# Side chains at an antibody interface with a plasmid stabilization protein

Our starting design is an antibody Fv directed at a plasmid stabilization protein from Actinomycetes. Every structure and every shift in binding here is computed, not measured.

Target: MSYAIEITRPAEKFLDRLSKQQPSDAEAIEDTIEALASEPRPSGCTALKGYSGVWRVWVRGYRISYQVKDDKLIVLVLTISTRDDVYEVLRRYLGRR

Starting design: VH: EVQLVQSGAEVKKPGESLKISCKGSGYTFGFRHVGWVRQMPGKGLEWMGYIQNGISAIRYSEKFKVQVTISADKSISTAYLQWSSLKASDTAMYYCARYDNGDDNNTPSTVWGQGTLVTVSS VL: DIVMTQTPLSLSVTPGQPASISCRSSQSVVDHEGDTELHWYLQKPGQSPQLLIYEVSNRASGVPDRFSGSGSGTDFTLKISRVEAEDVGVYYCMQVVEVPPTFGQGTKVEIK

Modelled complex:
Amino acid sequence: MSYAIEITRPAEKFLDRLSKQQPSDAEAIEDTIEALASEPRPSGCTALKGYSGVWRVWVRGYRISYQVKDDKLIVLVLTISTRDDVYEVLRRYLGRR
Amino acid sequence: EVQLVQSGAEVKKPGESLKISCKGSGYTFGFRHVGWVRQMPGKGLEWMGYIQNGISAIRYSEKFKVQVTISADKSISTAYLQWSSLKASDTAMYYCARYDNGDDNNTPSTVWGQGTLVTVSS
Amino acid sequence: DIVMTQTPLSLSVTPGQPASISCRSSQSVVDHEGDTELHWYLQKPGQSPQLLIYEVSNRASGVPDRFSGSGSGTDFTLKISRVEAEDVGVYYCMQVVEVPPTFGQGTKVEIK
Repeated sequence: MSYAIEITRPAEKFLDRLSKQQPSDAEAIEDTIEALASEPRPSGCTALKGYSGVWRVWVRGYRISYQVKDDKLIVLVLTISTRDDVYEVLRRYLGRR
Repeated sequence: EVQLVQSGAEVKKPGESLKISCKGSGYTFGFRHVGWVRQMPGKGLEWMGYIQNGISAIRYSEKFKVQVTISADKSISTAYLQWSSLKASDTAMYYCARYDNGDDNNTPSTVWGQGTLVTVSS
Repeated sequence: DIVMTQTPLSLSVTPGQPASISCRSSQSVVDHEGDTELHWYLQKPGQSPQLLIYEVSNRASGVPDRFSGSGSGTDFTLKISRVEAEDVGVYYCMQVVEVPPTFGQGTKVEIK
């Protein structure tokens, strides 16, 4: 069973910038995201407080926040950041806190 | 120097399959965003969809999502646009493009392929 | 999808005269960082499109000063202060605040 990966514009922009400045880190993040297609809740992921279906994983000091839509088999990457900014993206793109 | 080189022009009949390619060169951190743009004869530009190659994420414009398949092979820095059964209405110029979002120090830019003319006629 | 609407769709200009192209988006094109992701492209006859103006008003490298962009919210304008023969082509506005990106219909600029 495999999930389709989708990415928000904010996460895409962060990854694109990172790939120019820290390509090894960007590759590690991409490998981690791609692996979510086959295992959306890997060892070490955490649930985001107050949001059903929103998870977070860590790689090399970066936070990857994502939504798992099990009924549609979609993983939506919400943010990639060194800061805790997922709530701002959720408010703007998903209409939730 | 960043370049996108597309496969050559195609002349096909309705019902035939086709896969055209877009090969990127000149950058080491990958072929991250590649999109496909259709331009029908005498008409404007239409985004068909794109692929983020590093994570295998594919997004289609609603208009095109059942008409074409977008794919890529990162090992050879090549993106593909594929039809299973061509129609005469698929006659158009097809561009691949890499959108660079820019950052604080770099301006946004887009690198375009030279275009692949696809002609579908009986 | 965000719909981008350009007016006019065709423009015939006497050389040396100004031209103005309007672009309206169906919703805000300001991203979560406050950047306005509204860009202008020129496709000259027989060529691939090329970036002209990025983020509303910034000229891309090599673009002459006679091109300027302005606007805010959902209403944007590209101006050419004095049209030259080399400016002939089709002008497109484009948003990339949401995926998929979308183009306006294009404005064909011709010399009278």

The prefixes H: and L: mark the binder's heavy and light chains, each numbered sequentially. Unprefixed residues belong to the target.

In CDR-H2, H:Ile55 nestles among Ile5, Ile7, Glu30 and Ile33. CDR-H1 and CDR-H3 meet the helix carrying Glu12, Asp16 and Lys20, while acidic side chains from CDR-L1 gather around Lys13. Each trial alters the best design so far, which we call the parent sequence.

## Trial 1

Q: Would H:D103W with L:V97Q hurt the binder's grip on the target?

A: Yes, the pair is predicted to weaken binding. In CDR-H3, H:Asp103 only grazes Lys20 and Gln21, whereas tryptophan lies against Arg17. The CDR-L3 position stays marginal with either side chain. Meanwhile Asp16 loses its salt bridge to H:Arg98 and a backbone hydrogen bond from H:Asn101, which may outweigh the new packing. We keep neither change.

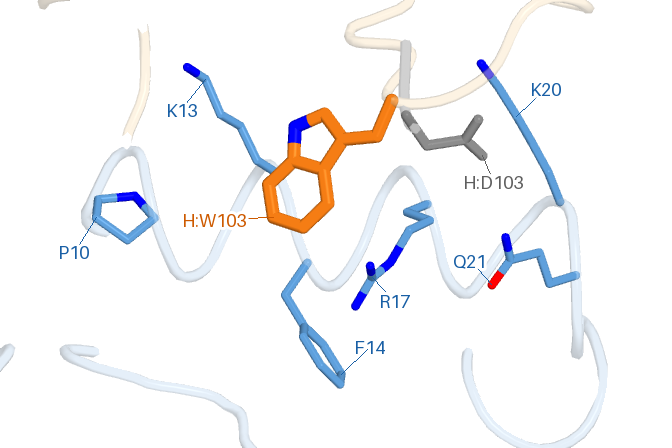
H:D103W near Arg17, Lys20 and Gln21, with the old side chain gray, the new one orange and target residues blue. These views use one predicted model apiece and draw its polar contacts as dashes; the text goes by what most predictions agree on, which may be fewer bonds.

## Trial 2

Q: How does a variant with H:R98K and L:E37W compare with the parent sequence?

A: It is predicted to do far worse. H:Arg98 in CDR-H3 pairs with Asp16, and L:Glu37 in CDR-L1 with Arg9 and Lys13. Lysine preserves the first charge, but tryptophan swaps the second for a bulky ring. That is a plausible cost, though the variant cannot be placed reliably and neither change is tested alone. Both are dropped.

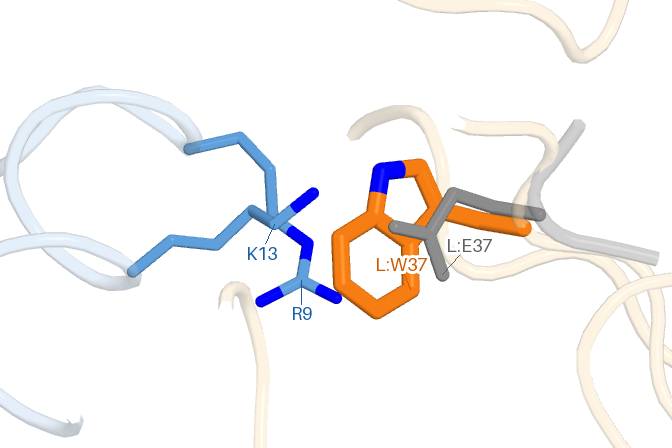
L:E37W beside Arg9 and Lys13, with the variant laid onto the parent's pose.

## Trial 3

Q: What do H:R32L and H:H33K do to the strength of the complex?

A: They are expected to weaken it greatly. In CDR-H1, H:Arg32 hydrogen-bonds to Ser19 and pairs with Glu30, while H:His33 hydrogen-bonds to Glu12 and rests on Asp16. Leucine cannot make arginine's polar contacts, and lysine may fit poorly where a ring sits. No dependable structure emerges to check either idea, and the parent sequence stands.

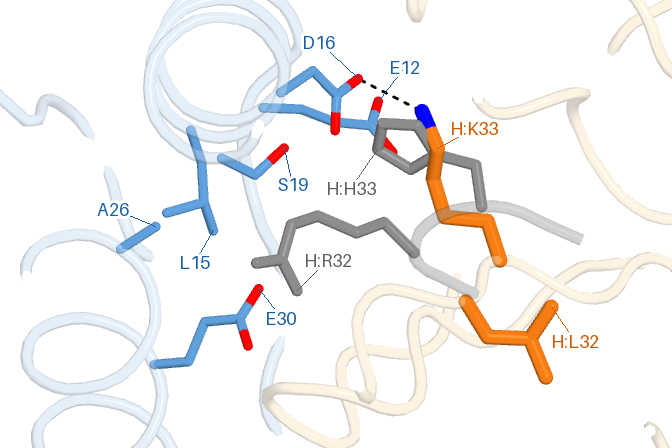
H:R32L and H:H33K with Glu12, Asp16, Ser19 and Glu30.

## Trial 4

Q: How would you describe the impact of H:Y50P on binding?

A: Strongly negative, by prediction. H:Tyr50 in CDR-H2 hydrogen-bonds to Glu12. Proline removes both hydroxyl and aromatic ring and constrains the backbone, so it may disturb the loop as well as that bond. How the variant would sit is uncertain, and tyrosine stays.

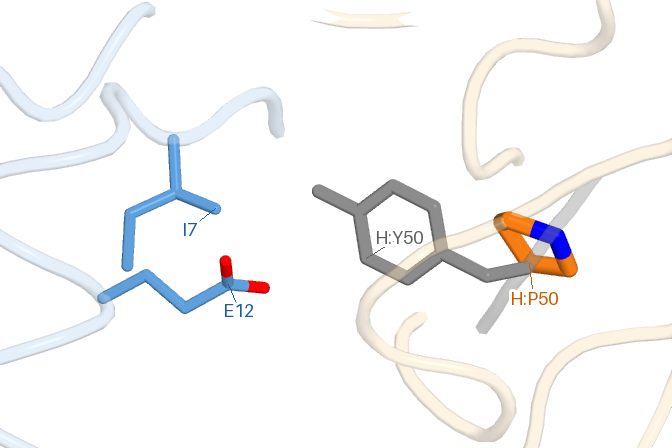
H:Y50P near Ile7 and Glu12, with the variant superimposed on the parent's pose.

## Trial 5

Q: What happens to affinity with H:R59D and H:Y99G?

A: Predicted affinity falls sharply, with no trustworthy arrangement of the complex. H:Arg59 in CDR-H2 lies against Glu6, which could repel an aspartate. H:Tyr99 in CDR-H3 only brushes Arg9, but glycine might loosen that loop. We cannot separate these effects, and we retain neither change.

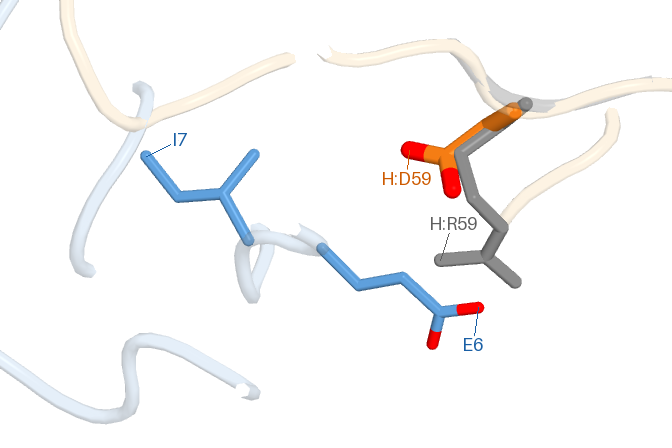
H:R59D near Glu6 and Ile7, with the variant placed in the parent's pose.

## Trial 6

Q: Should we worry about binding if we make H:F29Y and H:G54L?

A: Yes, it is predicted to worsen greatly. In CDR-H1, tyrosine keeps phenylalanine's contacts with Ser19 and Lys20 and adds Pro23. In CDR-H2, leucine presses on Glu30, which glycine hardly reaches. Yet H:Ser56 loses its hydrogen bond to Glu34, and H:Arg98 its salt bridge to Asp16. Added bulk may displace useful polar contacts, and the pair is set aside.

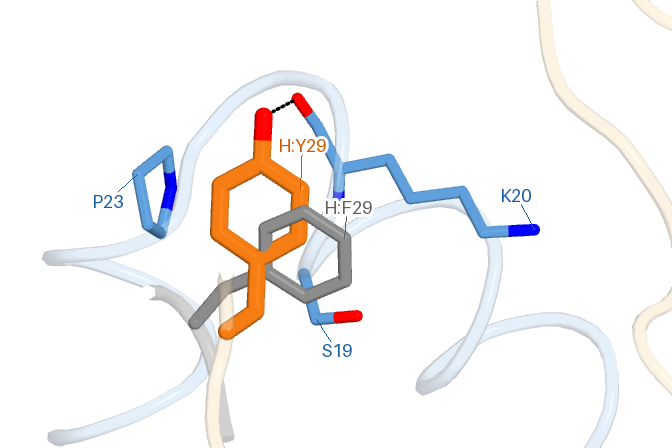
H:F29Y with Ser19, Lys20 and Pro23.

## Trial 7

Q: Would H:H33K with L:D31Y loosen the binder's hold?

A: Yes, the predicted loss is large, and the variant's placement is unresolved. The changes remove the histidine that bonds to Glu12 and a CDR-L1 aspartate that pairs with Lys13. H:H33K also appears in trial 3, which casts suspicion on lysine here without isolating it. We stay with the starting design.

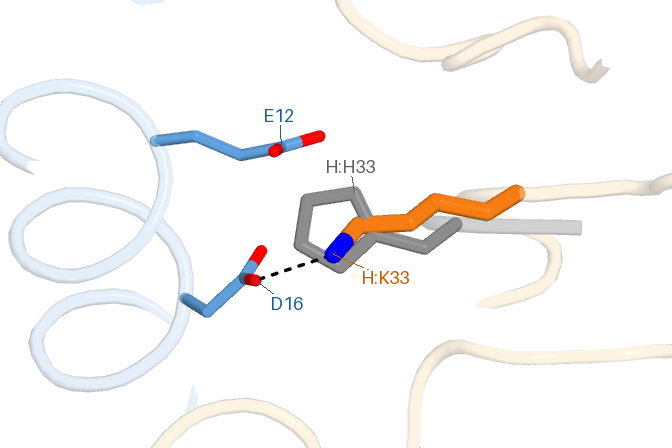
H:H33K beside Glu12 and Asp16.

## Trial 8

Q: How do H:A57S and L:H32F together fare against the parent sequence?

A: They are predicted to outperform it. In CDR-H2, serine keeps alanine's contact with Ile5 and adds a hydrogen bond to that strand residue's backbone. In CDR-L1, histidine rests on Pro10, whereas phenylalanine reaches Thr8, Pro10, Val89, Arg92 and Tyr93, a patch that plausibly suits a nonpolar ring.

L:Val30 gives up a backbone hydrogen bond to Arg92, and L:Glu33 its salt bridge to Lys13. Either change could explain the net gain, and both enter the parent sequence.

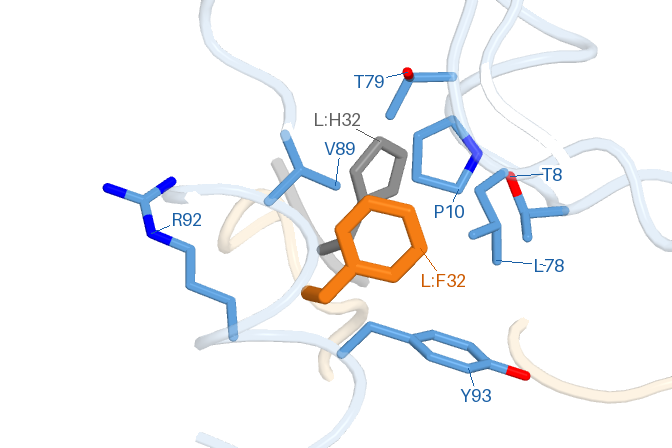
L:H32F among Thr8, Pro10, Val89, Arg92 and Tyr93, with the old binder laid onto the new pose.

## Trial 9

Q: What does H:R59E do to the strength of the complex?

A: It weakens the modelled complex. In the current parent sequence, H:Arg59 both touches Glu6 and forms a salt bridge with it. Glutamate still touches it but brings two negative charges together. Repulsion is the likely reason, consistent with the aspartate in trial 5. Arginine stays.

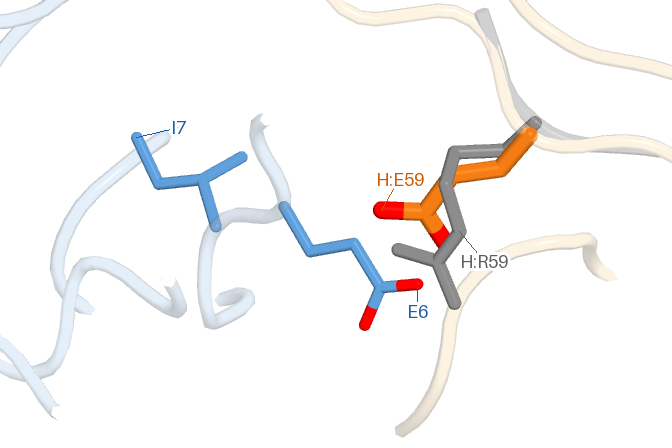
H:R59E beside Glu6 and Ile7.

## Trial 10

Q: What impact does L:P101R have on binding?

A: A positive one, by prediction. This CDR-L3 proline makes no lasting contact with the target, but arginine is long enough to form a salt bridge with Glu12. It also approaches the positively charged Arg9, although the attraction appears to outweigh that cost. We carry L:P101R forward.

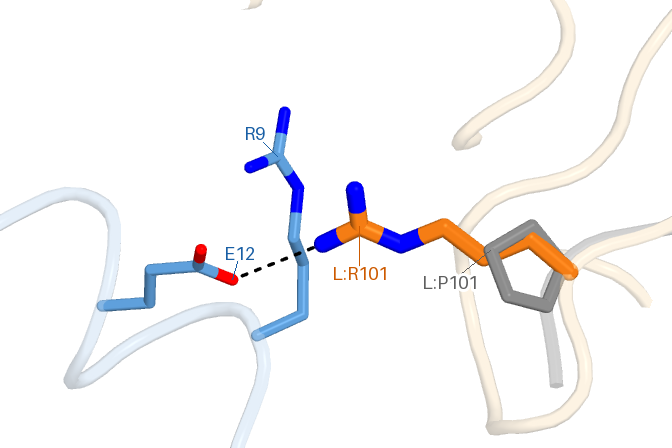
L:P101R with Arg9 and Glu12.

## Trial 11

Q: What does L:E55T do to affinity for the target?

A: Computed affinity stays about the same. In CDR-L2, L:Glu55 pairs with Lys13, while threonine has no stable target partner. The bridge may be dispensable because L:Asp35 and L:Glu37 also serve Lys13, or a new backbone hydrogen bond from H:Gly102 to Lys20 may compensate. The parent sequence keeps glutamate.

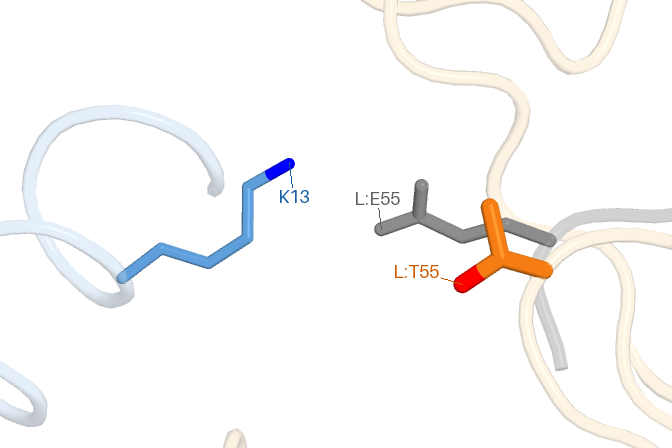
L:E55T near Lys13.

## Trial 12

Q: Is H:I55Y any cause for concern about binding?

A: Yes, binding is predicted to worsen. The CDR-H2 isoleucine fits against Ile5, Ile7, Glu30 and Ile33, but tyrosine merely skims Glu34. This largely aliphatic patch seems to prefer a compact, branched side chain to a long aromatic one. Contacts gained elsewhere with Glu12 and Ile7 do not make up the difference, so isoleucine remains.

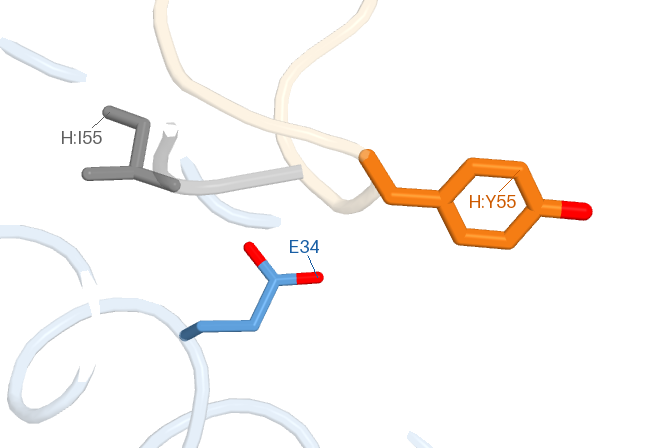
H:I55Y near Glu34, with the old binder superimposed on the new pose.

## Trial 13

Q: Would H:F29L with L:E37L hurt the binder's grip?

A: Yes, predicted binding is far weaker. H:Leu29 loses phenylalanine's packing against Ser19 and Lys20. L:Leu37 scarcely reaches Arg9 and cannot replace glutamate's salt bridges to Arg9 and Lys13. The H:Arg98 bridge to Asp16 also disappears. As in trial 2, losing L:Glu37 may matter, but a second change clouds the inference. We discard both.

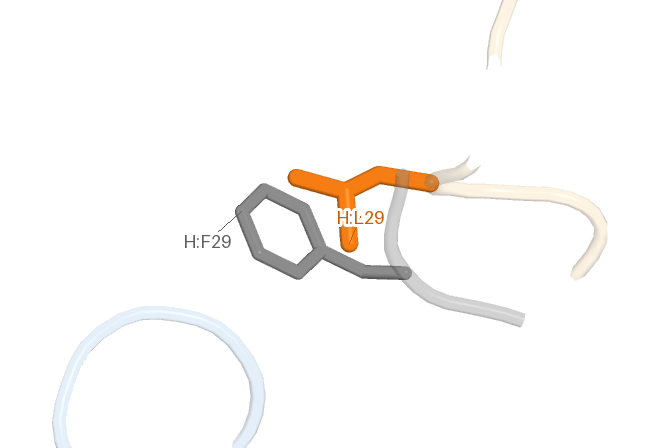
H:F29L with the old binder laid onto the new pose and no target residue close enough to draw.

## Trial 14

Q: How does H:S57L combined with L:R101M compare with the parent sequence?

A: It is expected to fall well short. Leucine lacks the hydroxyl that bonds to the Ile5 backbone and only brushes Ile5 and Ile7. Methionine is long but uncharged, and the salt bridge to Glu12 vanishes. Hydrophobic bulk seems a poor substitute for these polar contacts, though we cannot apportion the loss. Serine and arginine stay.

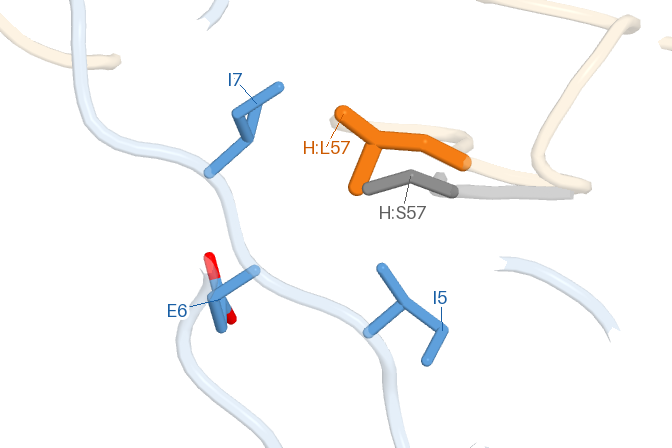
H:S57L beside Ile5, Glu6 and Ile7.

## Trial 15

Q: What does H:T110V do to the strength of the complex?

A: Nothing notable is predicted. Neither threonine nor the similarly sized valine makes sustained contact with the target from this CDR-H3 position, so exchanging a hydroxyl for a methyl probably leaves the interface alone. We keep threonine.

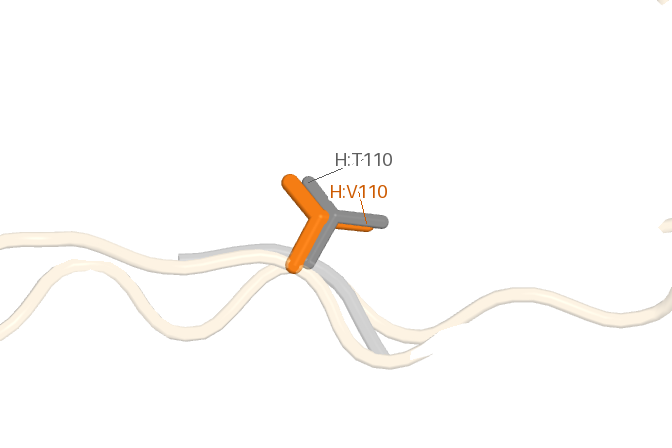
H:T110V, with no target residue near enough to be shown.

## Trial 16

Q: How would you describe the impact of H:H33I with H:Q52Y on binding?

A: Positive, according to the prediction. In the parent sequence, H:His33 now only grazes Glu12, and H:Gln52 in CDR-H2 hardly meets Leu15 and Glu30. Isoleucine settles against Glu12. Tyrosine packs against Ile7, Leu15 and Glu30 and hydrogen-bonds to Glu30, a combination suited to a ring with a polar tip. H:Arg32 loses its packing on Ser19, but the pair appears to fill the interface better. Both changes are kept, with their separate contributions unknown.

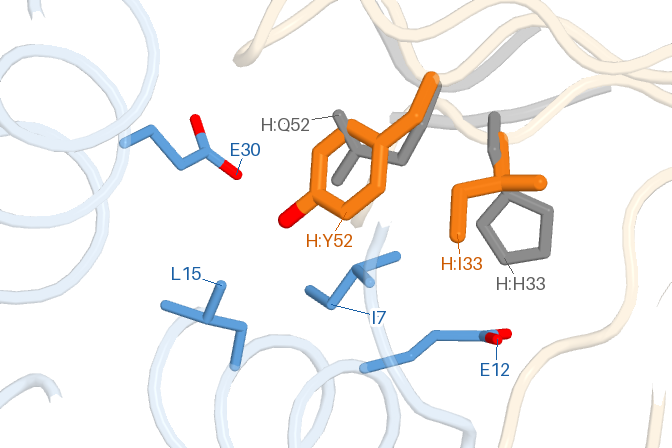
H:Q52Y and H:H33I with Ile7, Glu12, Leu15 and Glu30.

## What the target wants from a binder

The best design combines H:H33I, H:Q52Y, H:A57S, L:H32F and L:P101R. It is predicted to bind far better than the start, with a confidently modelled interface.

Final design: VH: EVQLVQSGAEVKKPGESLKISCKGSGYTFGFRIVGWVRQMPGKGLEWMGYIYNGISSIRYSEKFKVQVTISADKSISTAYLQWSSLKASDTAMYYCARYDNGDDNNTPSTVWGQGTLVTVSS VL: DIVMTQTPLSLSVTPGQPASISCRSSQSVVDFEGDTELHWYLQKPGQSPQLLIYEVSNRASGVPDRFSGSGSGTDFTLKISRVEAEDVGVYYCMQVVEVPRTFGQGTKVEIK

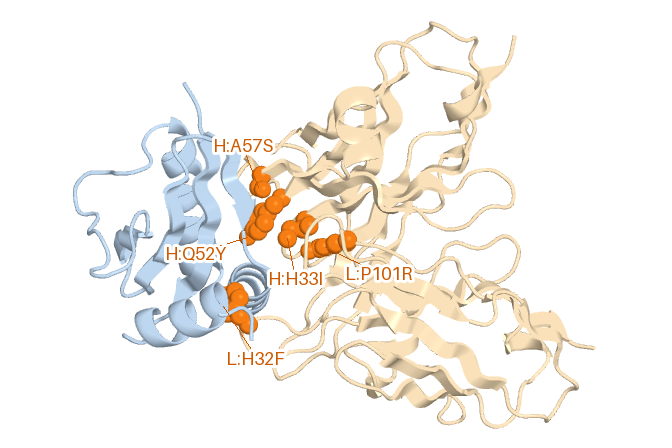
The whole final complex, with the target pale blue, the binder pale orange and side chains that differ from the start as orange spheres.

The predictions favor packing matched to each patch: branched H:Ile55 against the target's isoleucines, H:Tyr52 across Ile7, Leu15 and Glu30, H:Ile33 against Glu12, and aromatic L:Phe32 among Pro10, Val89 and Tyr93. Small, polar H:Ser57 suits the Ile5 backbone. Of these, only H:Ile55 is tested alone.

They also favor complementary charges, with H:Arg59 facing Glu6, L:Arg101 facing Glu12 and, less certainly, L:Glu37 facing Arg9 and Lys13. L:Glu55 and H:Thr110 each tolerate the replacement tried.

They argue against an acid beside Glu6, tyrosine in place of H:Ile55 and proline in place of H:Tyr50. The paired changes further suggest avoiding lysine in place of H:His33, and added bulk that costs the polar contacts with Asp16 or Glu34.